# Mutations in a minibinder against a phasin domain-containing protein

The starting design was a 64-residue minibinder, two helices joined by a loop, lying against a phasin domain-containing protein from Sphingomonadales. All structures and binding outcomes described here were predicted computationally, and none was measured.

Target sequence: MAKDPGKGSIDDMAEPLKAAGEAMKASGQKAAENSAALATRVIDHAEANTREAFAALRAAAQANSLPEVLELQTRYMQEQGNRSMTQVKEISEMIARFGRDSIETFKR

Starting design: SKKEEKLESVVSILTSQFDDPINKILDSDGENSLLKFFQILEFGIQRYILIDIVKDKVDKEDDN

A model of the two together, with the target as the first chain:
């Protein structure tokens, strides 16, 4: 098999990874000292996302046509988009709850 | 060259599907940077692997 087409796909990954690193830096100060419960929920979400991502990749690998790959990928992106939004909402609510608990401790 | 044009077209469509979710994650006001990092990292890995799967299917279509 020729591997020449799409060789630049590794270069294409650099921008998403760079953006992820910058987002981590920008948000890290506020998220510093996350509790063990918060870290555990983030890891649980990463595991669920990875499981669903590999299920979608297996389905794409088994597909019999390029249109089927596109349909499967479109469905996965919709499902992952919804799942990601739910994950962000849950984590944000946990952080807000920790902040309210800290304020109540020092209230007086 | 037809094979290359088909591959380029499909890769373009797939790549565009990742841009909106990644930008939404980067633009979100969520406070946990580790969650954002893992979500974006997973999208990058999936895009990379998916493109390799598509390349293999384009090659196999020509064999039939």
């Amino acid at each position: 098999m020729a591997k020449d087409p799409g060789k630049g796909s590794i270069d294409d990954m650099a921008e998403p990874l760079k953006a992820a690193g910058e987002a981590m830096k920008a948000s890290g100060q506020k998220a510093a000292e996350n509790s063990a419960a918060l870290a555990t929920r983030v890891i649980d979400h990463a595991e669920a996302n990875t499981r669903e991502a590999f299920a979608a990749l297996r389905a794409a690998a088994q597909a019999n046509s390029l249109p089927e790959v596109l349909e499967l990928q479109t469905r996965y992106m919709q499902e992952q988009g919804n799942r990601s939004m739910t994950q962000v909402k849950e984590i944000s609510e946990m952080i807000a709850r920790f902040g309210r608990d800290s304020i109540e401790t020092f209230k007086r | 060259s037809k094979k290359e044009e088909k591959l380029e077209s499909v890769v373009s469509i797939l790549t565009s599907q990742f841009d909106d979710p990644i930008n939404k994650i980067l633009d979100s006001d969520g406070e946990n940077s580790l969650l954002k990092f893992f979500q974006i990292l997973e999208f990058g890995i999936q895009r990379y692997i998916l493109i390799d799967i598509v390349k293999d299917k384009v090659d196999k279509e020509d064999d039939n």

Binder helix 1 lay along target L66, L70, Q73, T74 and M77. Helix 2 ran from target V88 and I91 past A46, A53 and L57 to A61, and also touched the target's N-terminal region. Each trial mutated the best design so far, called the template, and only mutations that improved on it were carried forward.

## Trial 1: I13F/F43E

Binder I13, in helix 1, rested on target L70, and F43, in helix 2, on target M77 and Q80. In the prediction, I13F/F43E seemed to hurt binding. The variant could not be placed reliably. A charge beside the hydrophobic M77 may have been unfavorable, but neither mutation was tested alone.

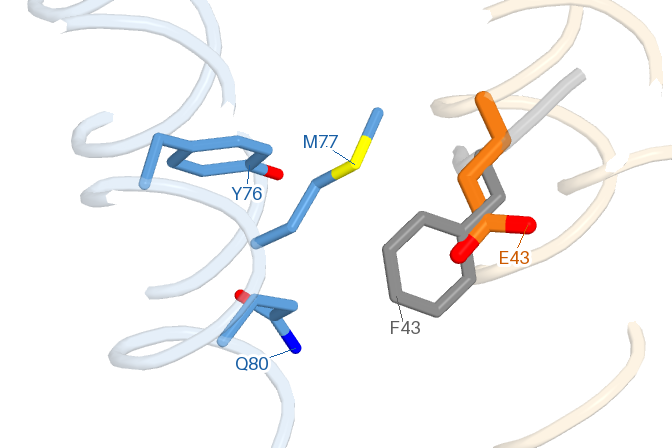
F43E near target Y76, M77 and Q80, with the old side chain gray, the new one orange and target residues blue. Each close-up shows one of several predicted models, with close polar atoms joined by dashes; the text follows the consensus of the predictions, so the two can differ.

## Trial 2: Q17L

Binder Q17, in helix 1, hydrogen-bonded to target T74. The computed verdict on Q17L was an equivalent binder. Leucine only grazed target T74 and M77, suggesting that the hydrogen bond was dispensable.

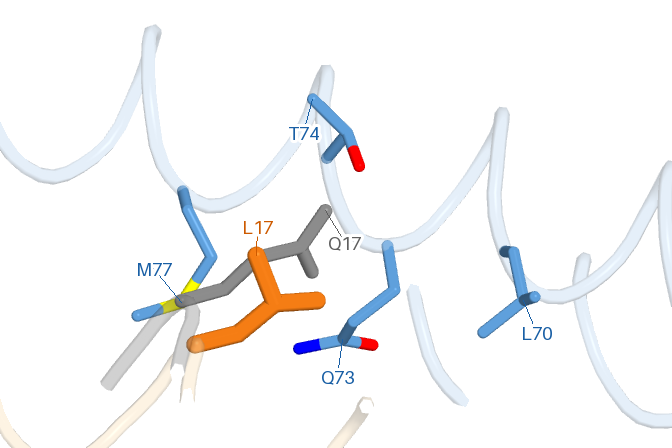
Q17L beside target L70, Q73, T74 and M77.

## Trial 3: F38Y

Binder F38, in helix 2, lay against target V42 and A46. The bottom line on F38Y was that predicted binding was unaffected. Tyrosine kept the A46 contact, but the pose shifted: binder L35 left target V42 and I91, and binder Q39 lost its hydrogen bond to target Q87. The interface apparently accommodated the hydroxyl by rearranging.

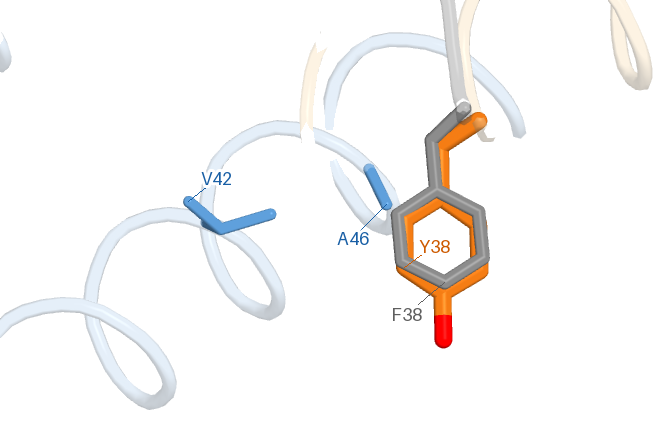
F38Y with target V42 and A46.

## Trial 4: Y48P

Binder Y48, in helix 2, touched target I10 and M13. The main finding was that Y48P left the strength of the modelled interaction about the same. Proline made no lasting contact. In a shifted pose, binder E42 traded target A53 and Y76 for a hydrogen bond to T50, and binder V10 left target L70. The N-terminal contacts probably mattered little, although tolerance of a helix-disrupting proline went unexplained.

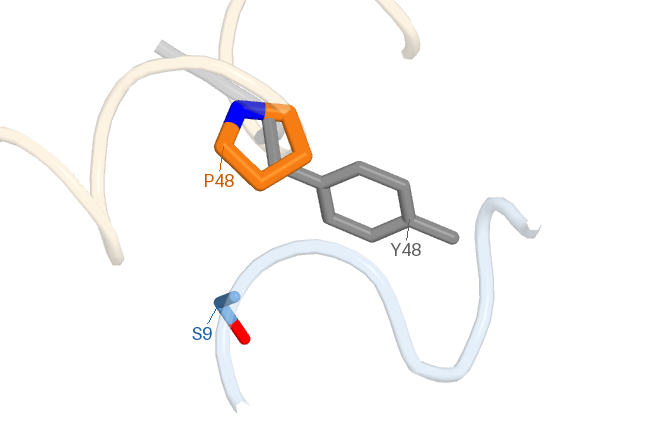
Y48P near target S9, with the old binder laid onto the new pose.

## Trial 5: D56Y

Binder D56, late in helix 2, had no consistent target contact. The D56Y substitution was neutral with respect to predicted affinity. Tyrosine found no partner either, as expected for a position outside the interface.

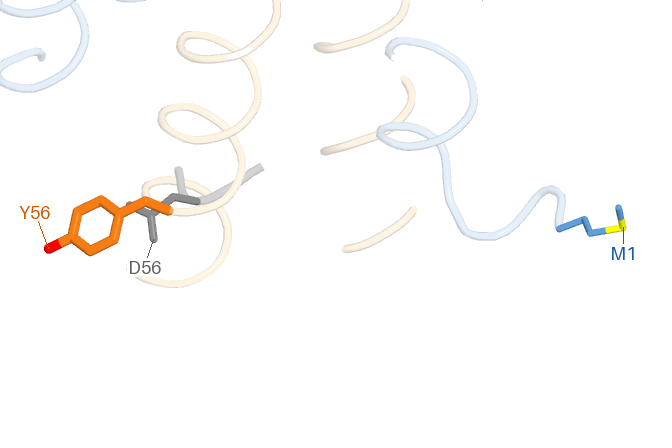
D56Y with target M1.

## Trial 6: F18Y

Binder F18, in helix 1, rested on target M77. As modelled, F18Y appeared to help binding, and it entered the template. Tyrosine retained M77 and hydrogen-bonded to target Q73, while binder V10 and I13 lost target L70. The likely advantage was a ring that still covered the methionine while offering a hydroxyl to its polar neighbor.

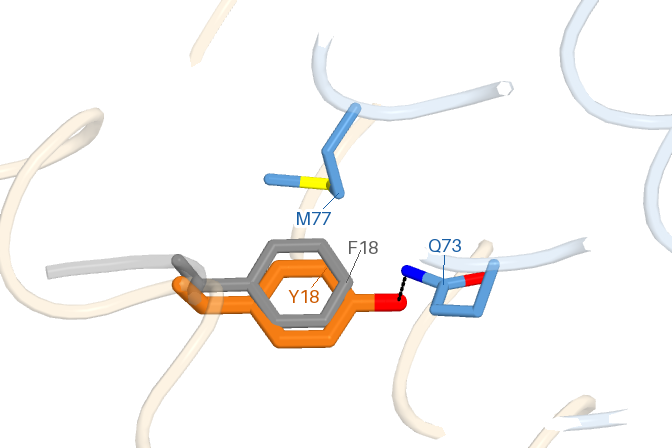
F18Y with target Q73 and M77.

## Trial 7: L35F/L41P

In helix 2, binder L35 sat against target Q87, V88 and I91, and binder L41 against target L17. The predicted verdict on L35F/L41P was a severely impaired binder. No dependable pose emerged. Phenylalanine may have crowded its site, or proline may have distorted the helix; the effects could not be separated.

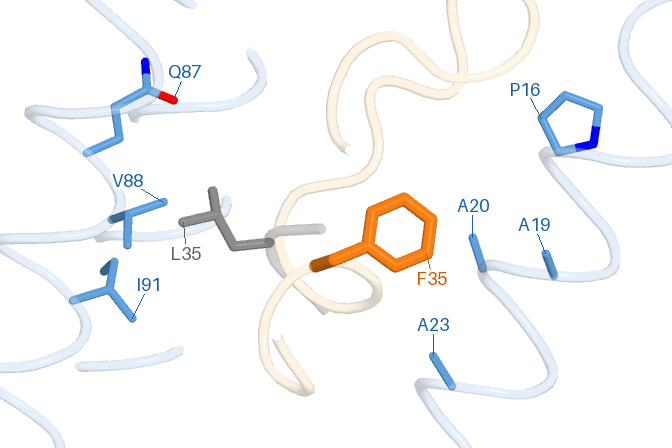
L35F laid onto the earlier design's pose, with target residues including A20, Q87, V88 and I91.

## Trial 8: F38L/E42Y

Binder F38 contacted target V42 and A46, and binder E42, one turn along helix 2, contacted target N49. The net result of F38L/E42Y was poorer predicted binding. The variant's placement was uncertain, so contacts could not show whether losing one ring or adding the other was responsible.

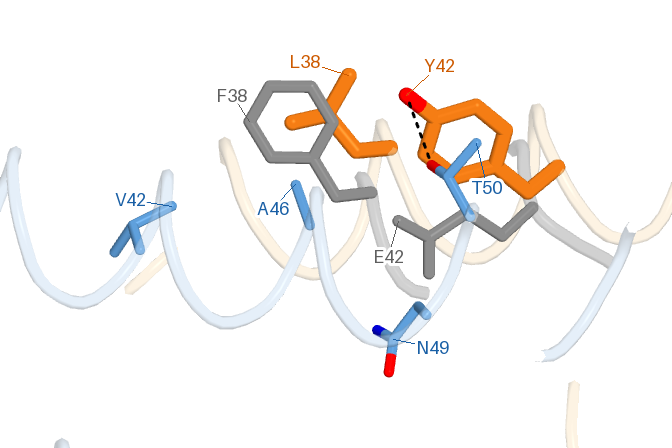
F38L and E42Y with target V42, A46, N49 and T50.

## Trial 9: I22L/L34F

Binder I22, in the loop, touched target P16, and L34, in helix 2, touched target V42. The key observation was that I22L/L34F weakened the computed interaction. L22 had no persistent partner, while F34 stayed on V42. Binder K57 gained target L66, but binder Q39 and Q46 lost hydrogen bonds to target Q87 and Q73, respectively. Either change in shape may have disturbed the fit.

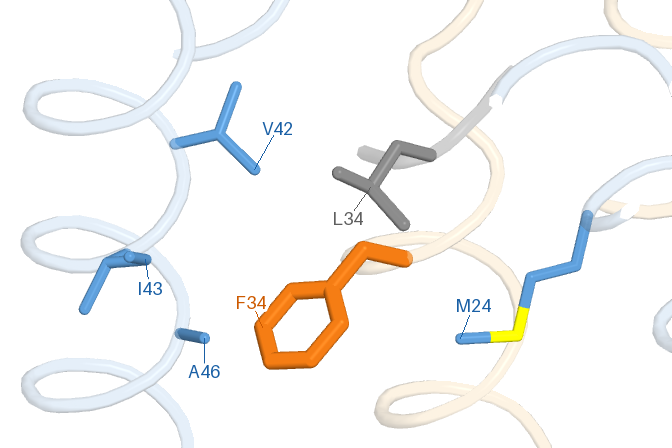
L34F among target M24, V42, I43 and A46.

## Trial 10: L35I

Binder L35 occupied the patch formed by target Q87, V88 and I91. The L35I substitution reduced predicted affinity. No reliable complex was obtained. Because isoleucine matches leucine in size, its branching near the backbone probably suited this helical site less well.

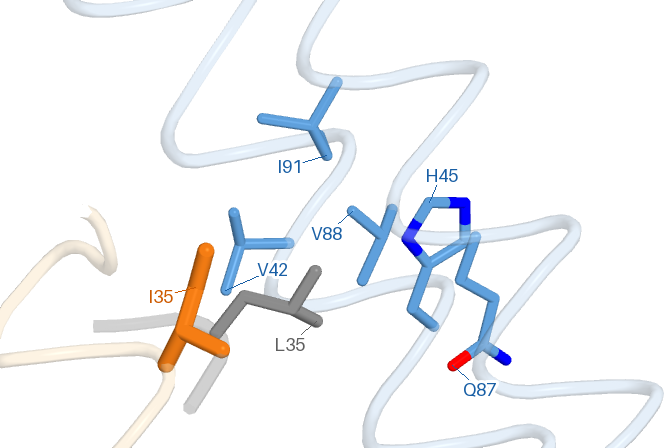
L35I with target V42, H45, Q87, V88 and I91.

## Trial 11: L50F/I53V

In helix 2, binder L50 met target L57 and Q73, and binder I53 met target L57 and A61. In the model, L50F/I53V seemed to hurt binding greatly. The pose was unresolved. Enlarging one side chain and shortening the other may have spoiled the fit around L57, though neither was isolated.

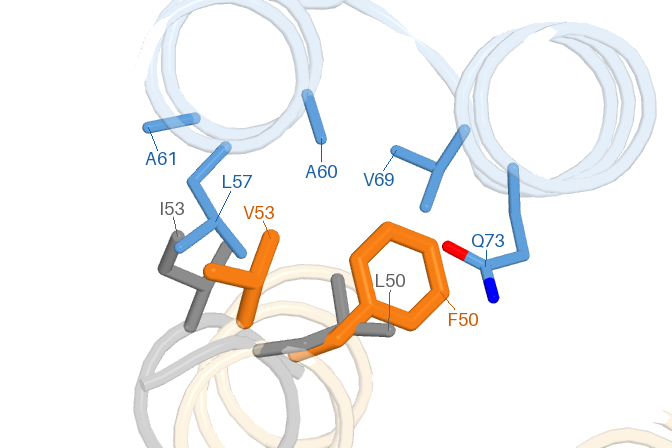
L50F and I53V with target L57, A60, A61, V69 and Q73.

## Trial 12: Q46A

Binder Q46, midway along helix 2, lay against target A53, L57 and Y76 and hydrogen-bonded to target Q73. The computed verdict on Q46A was a much poorer binder. The variant could not be positioned with confidence. Alanine was probably too small to fill this space between target helices.

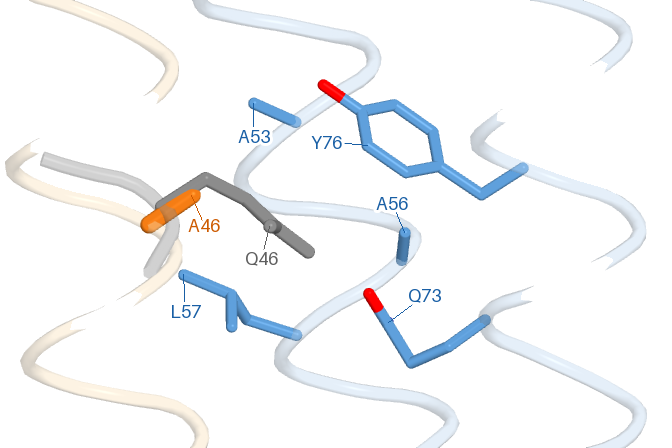
Q46A with target A53, A56, L57, Q73 and Y76.

## Trial 13: Q17E

Binder Q17 still hydrogen-bonded to target T74. On balance, Q17E left predicted binding unaffected. Glutamate held no stable contact, again suggesting that this bond mattered little. Binder Y18 lost its hydrogen bond to target Q73, perhaps offset by binder I13 regaining target L70.

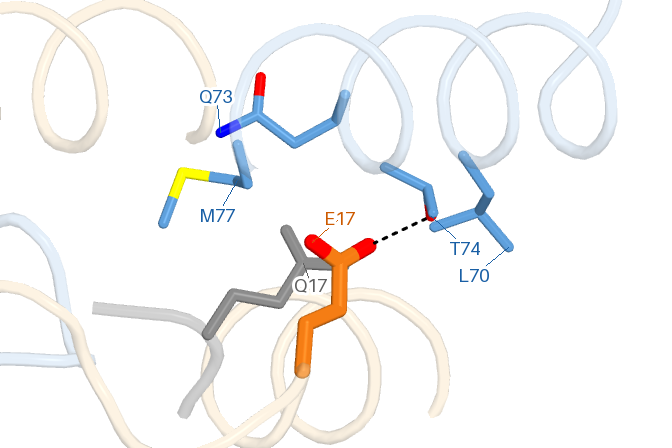
Q17E beside target L70, Q73, T74 and M77.

## Trial 14: E4K

Binder E4, early in helix 1, had no regular target partner. The point to note was that E4K left the modelled binding strength essentially unchanged. Lysine was also unengaged, which probably explained why charge reversal was tolerated, although binder E31 and N32 lost target V88 and I91, respectively.

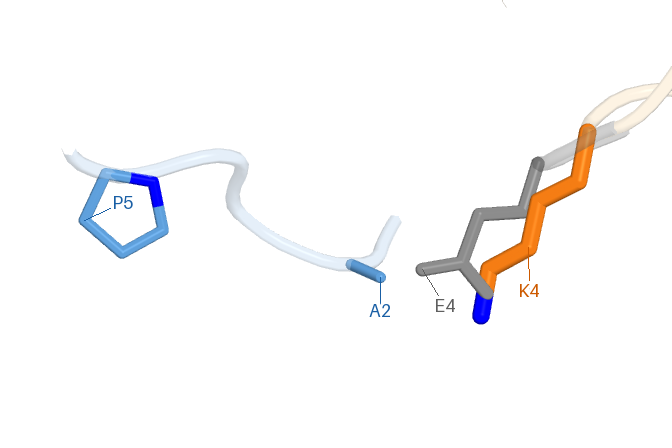
E4K with target A2 and P5.

## Trial 15: R47L

Binder R47, in helix 2, only brushed target D12 and M13. The R47L substitution was neutral for computed affinity. Leucine made no sustained contact, suggesting that arginine had contributed little. Binder I13 regained target L70, while binder Q46 lost its hydrogen bond to target Q73.

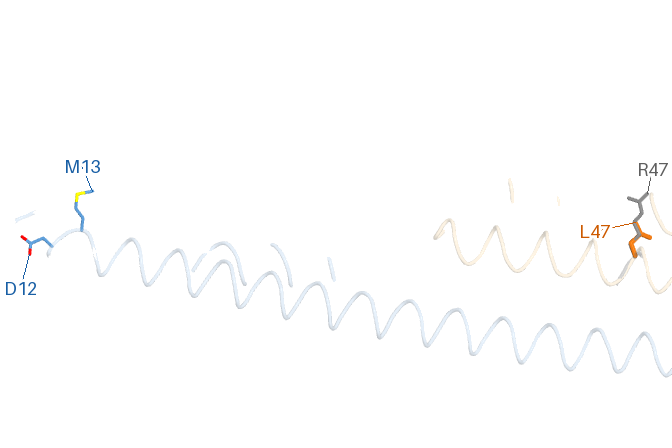
R47L with target D12 and M13.

## Trial 16: R47Y

The same binder arginine, at the edge of target D12 and M13, was changed to tyrosine. R47Y appeared to help predicted binding and joined F18Y in the template. Tyrosine had no consistent target partner, so the contacts did not explain the gain.

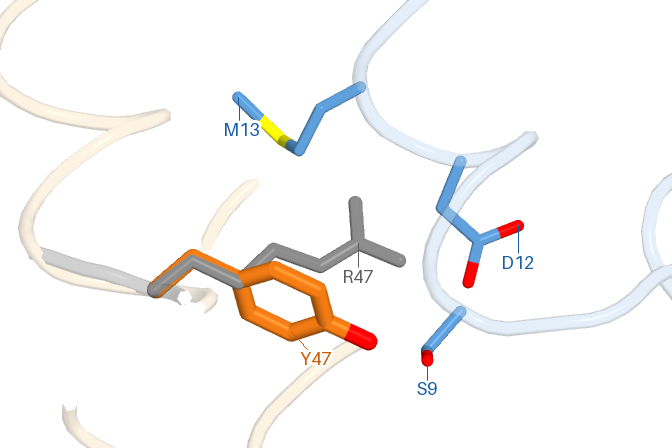
R47Y with target S9, D12 and M13.

## Trial 17: Q17L/I22K

Binder Q17 hydrogen-bonded to target T74, and binder loop residue I22 touched target P16. The predicted verdict on Q17L/I22K was an improved binder, and both mutations were kept. In a shifted pose, binder L17 nestled against target Q73, T74 and M77, while K22 skimmed target G81. Binder V10 gained target L66 and L70, and binder N23 replaced P21 on target M77. Binder L26 and E31 lost target A19 and V88, respectively.

Q17L alone had been neutral in the starting design, so its closer packing may have depended on the more polar loop or the intervening tyrosine mutations. Neither mutation could be credited separately.

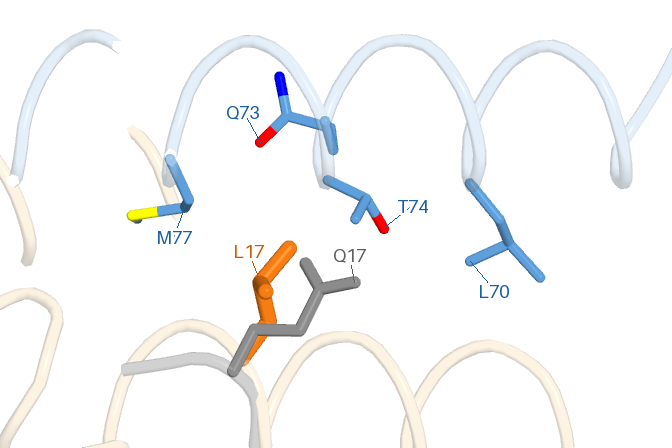
Q17L with target L70, Q73, T74 and M77.

## Trial 18: Q46A

In the new template, binder Q46 contacted target A53 and Y76 and hydrogen-bonded to the latter. The overall result of Q46A was poorer predicted binding. Alanine touched only target L57. Hydrogen bonds from the binder's N23 backbone and Q39 to target Q80 disappeared, as did that from binder N32 to the backbone of target V88. Glutamine's bulk and polar tip plausibly helped seat the binder in both templates.

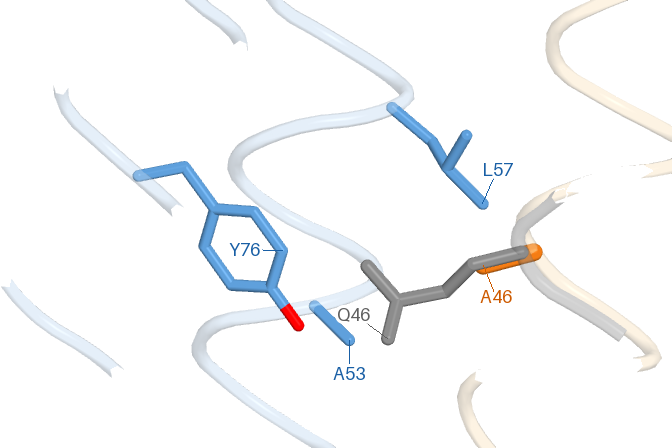
Q46A with target A53, L57 and Y76.

## Final design: Q17L/F18Y/I22K/R47Y

The best design came from trial 17. It was predicted to bind far better than the starting design, with a confidently modelled interface.

Final sequence: SKKEEKLESVVSILTSLYDDPKNKILDSDGENSLLKFFQILEFGIQYYILIDIVKDKVDKEDDN

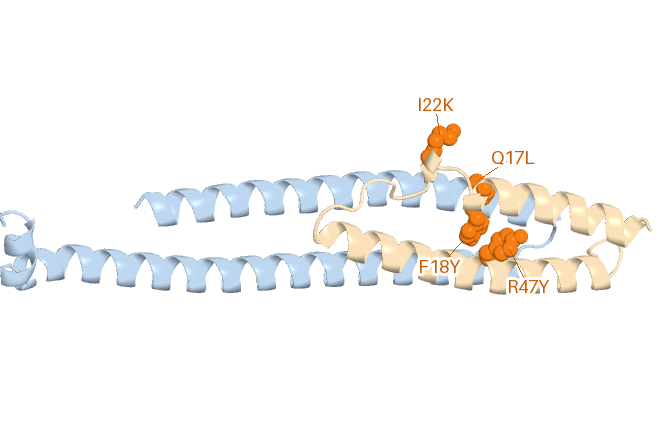
The whole final complex, with the target pale blue, the binder pale orange and side chains that differ from the start as orange spheres.

## What the predictions favor

On binder helix 1, the predictions favored a largely hydrophobic face (V10, I13, L14 and L17) along the target helix from L66 to M77. Tyrosine was preferred to phenylalanine at binder position 18, where it reached both target M77 and Q73. Leucine at 17 featured in a gain only alongside lysine at 22, and tyrosine at 47 was favored without an evident contact.

On helix 2, the clearest preferences were glutamine over alanine at 46, facing target A53 and Y76, and leucine over isoleucine at 35, near target Q87. Paired mutations gave less direct support for keeping aromatic F38 and F43, acidic E42, and aliphatic L50 and I53. The final model also used polar binder residues N32, Q39 and K57 for hydrogen bonds, although these were never varied.

The predictions argued against truncating binder Q46 or reshaping L35, and against the pairs I13F/F43E, F38L/E42Y, I22L/L34F and especially L35F/L41P and L50F/I53V. Mutations tried at the peripheral binder positions 4, 48 and 56 offered no predicted benefit.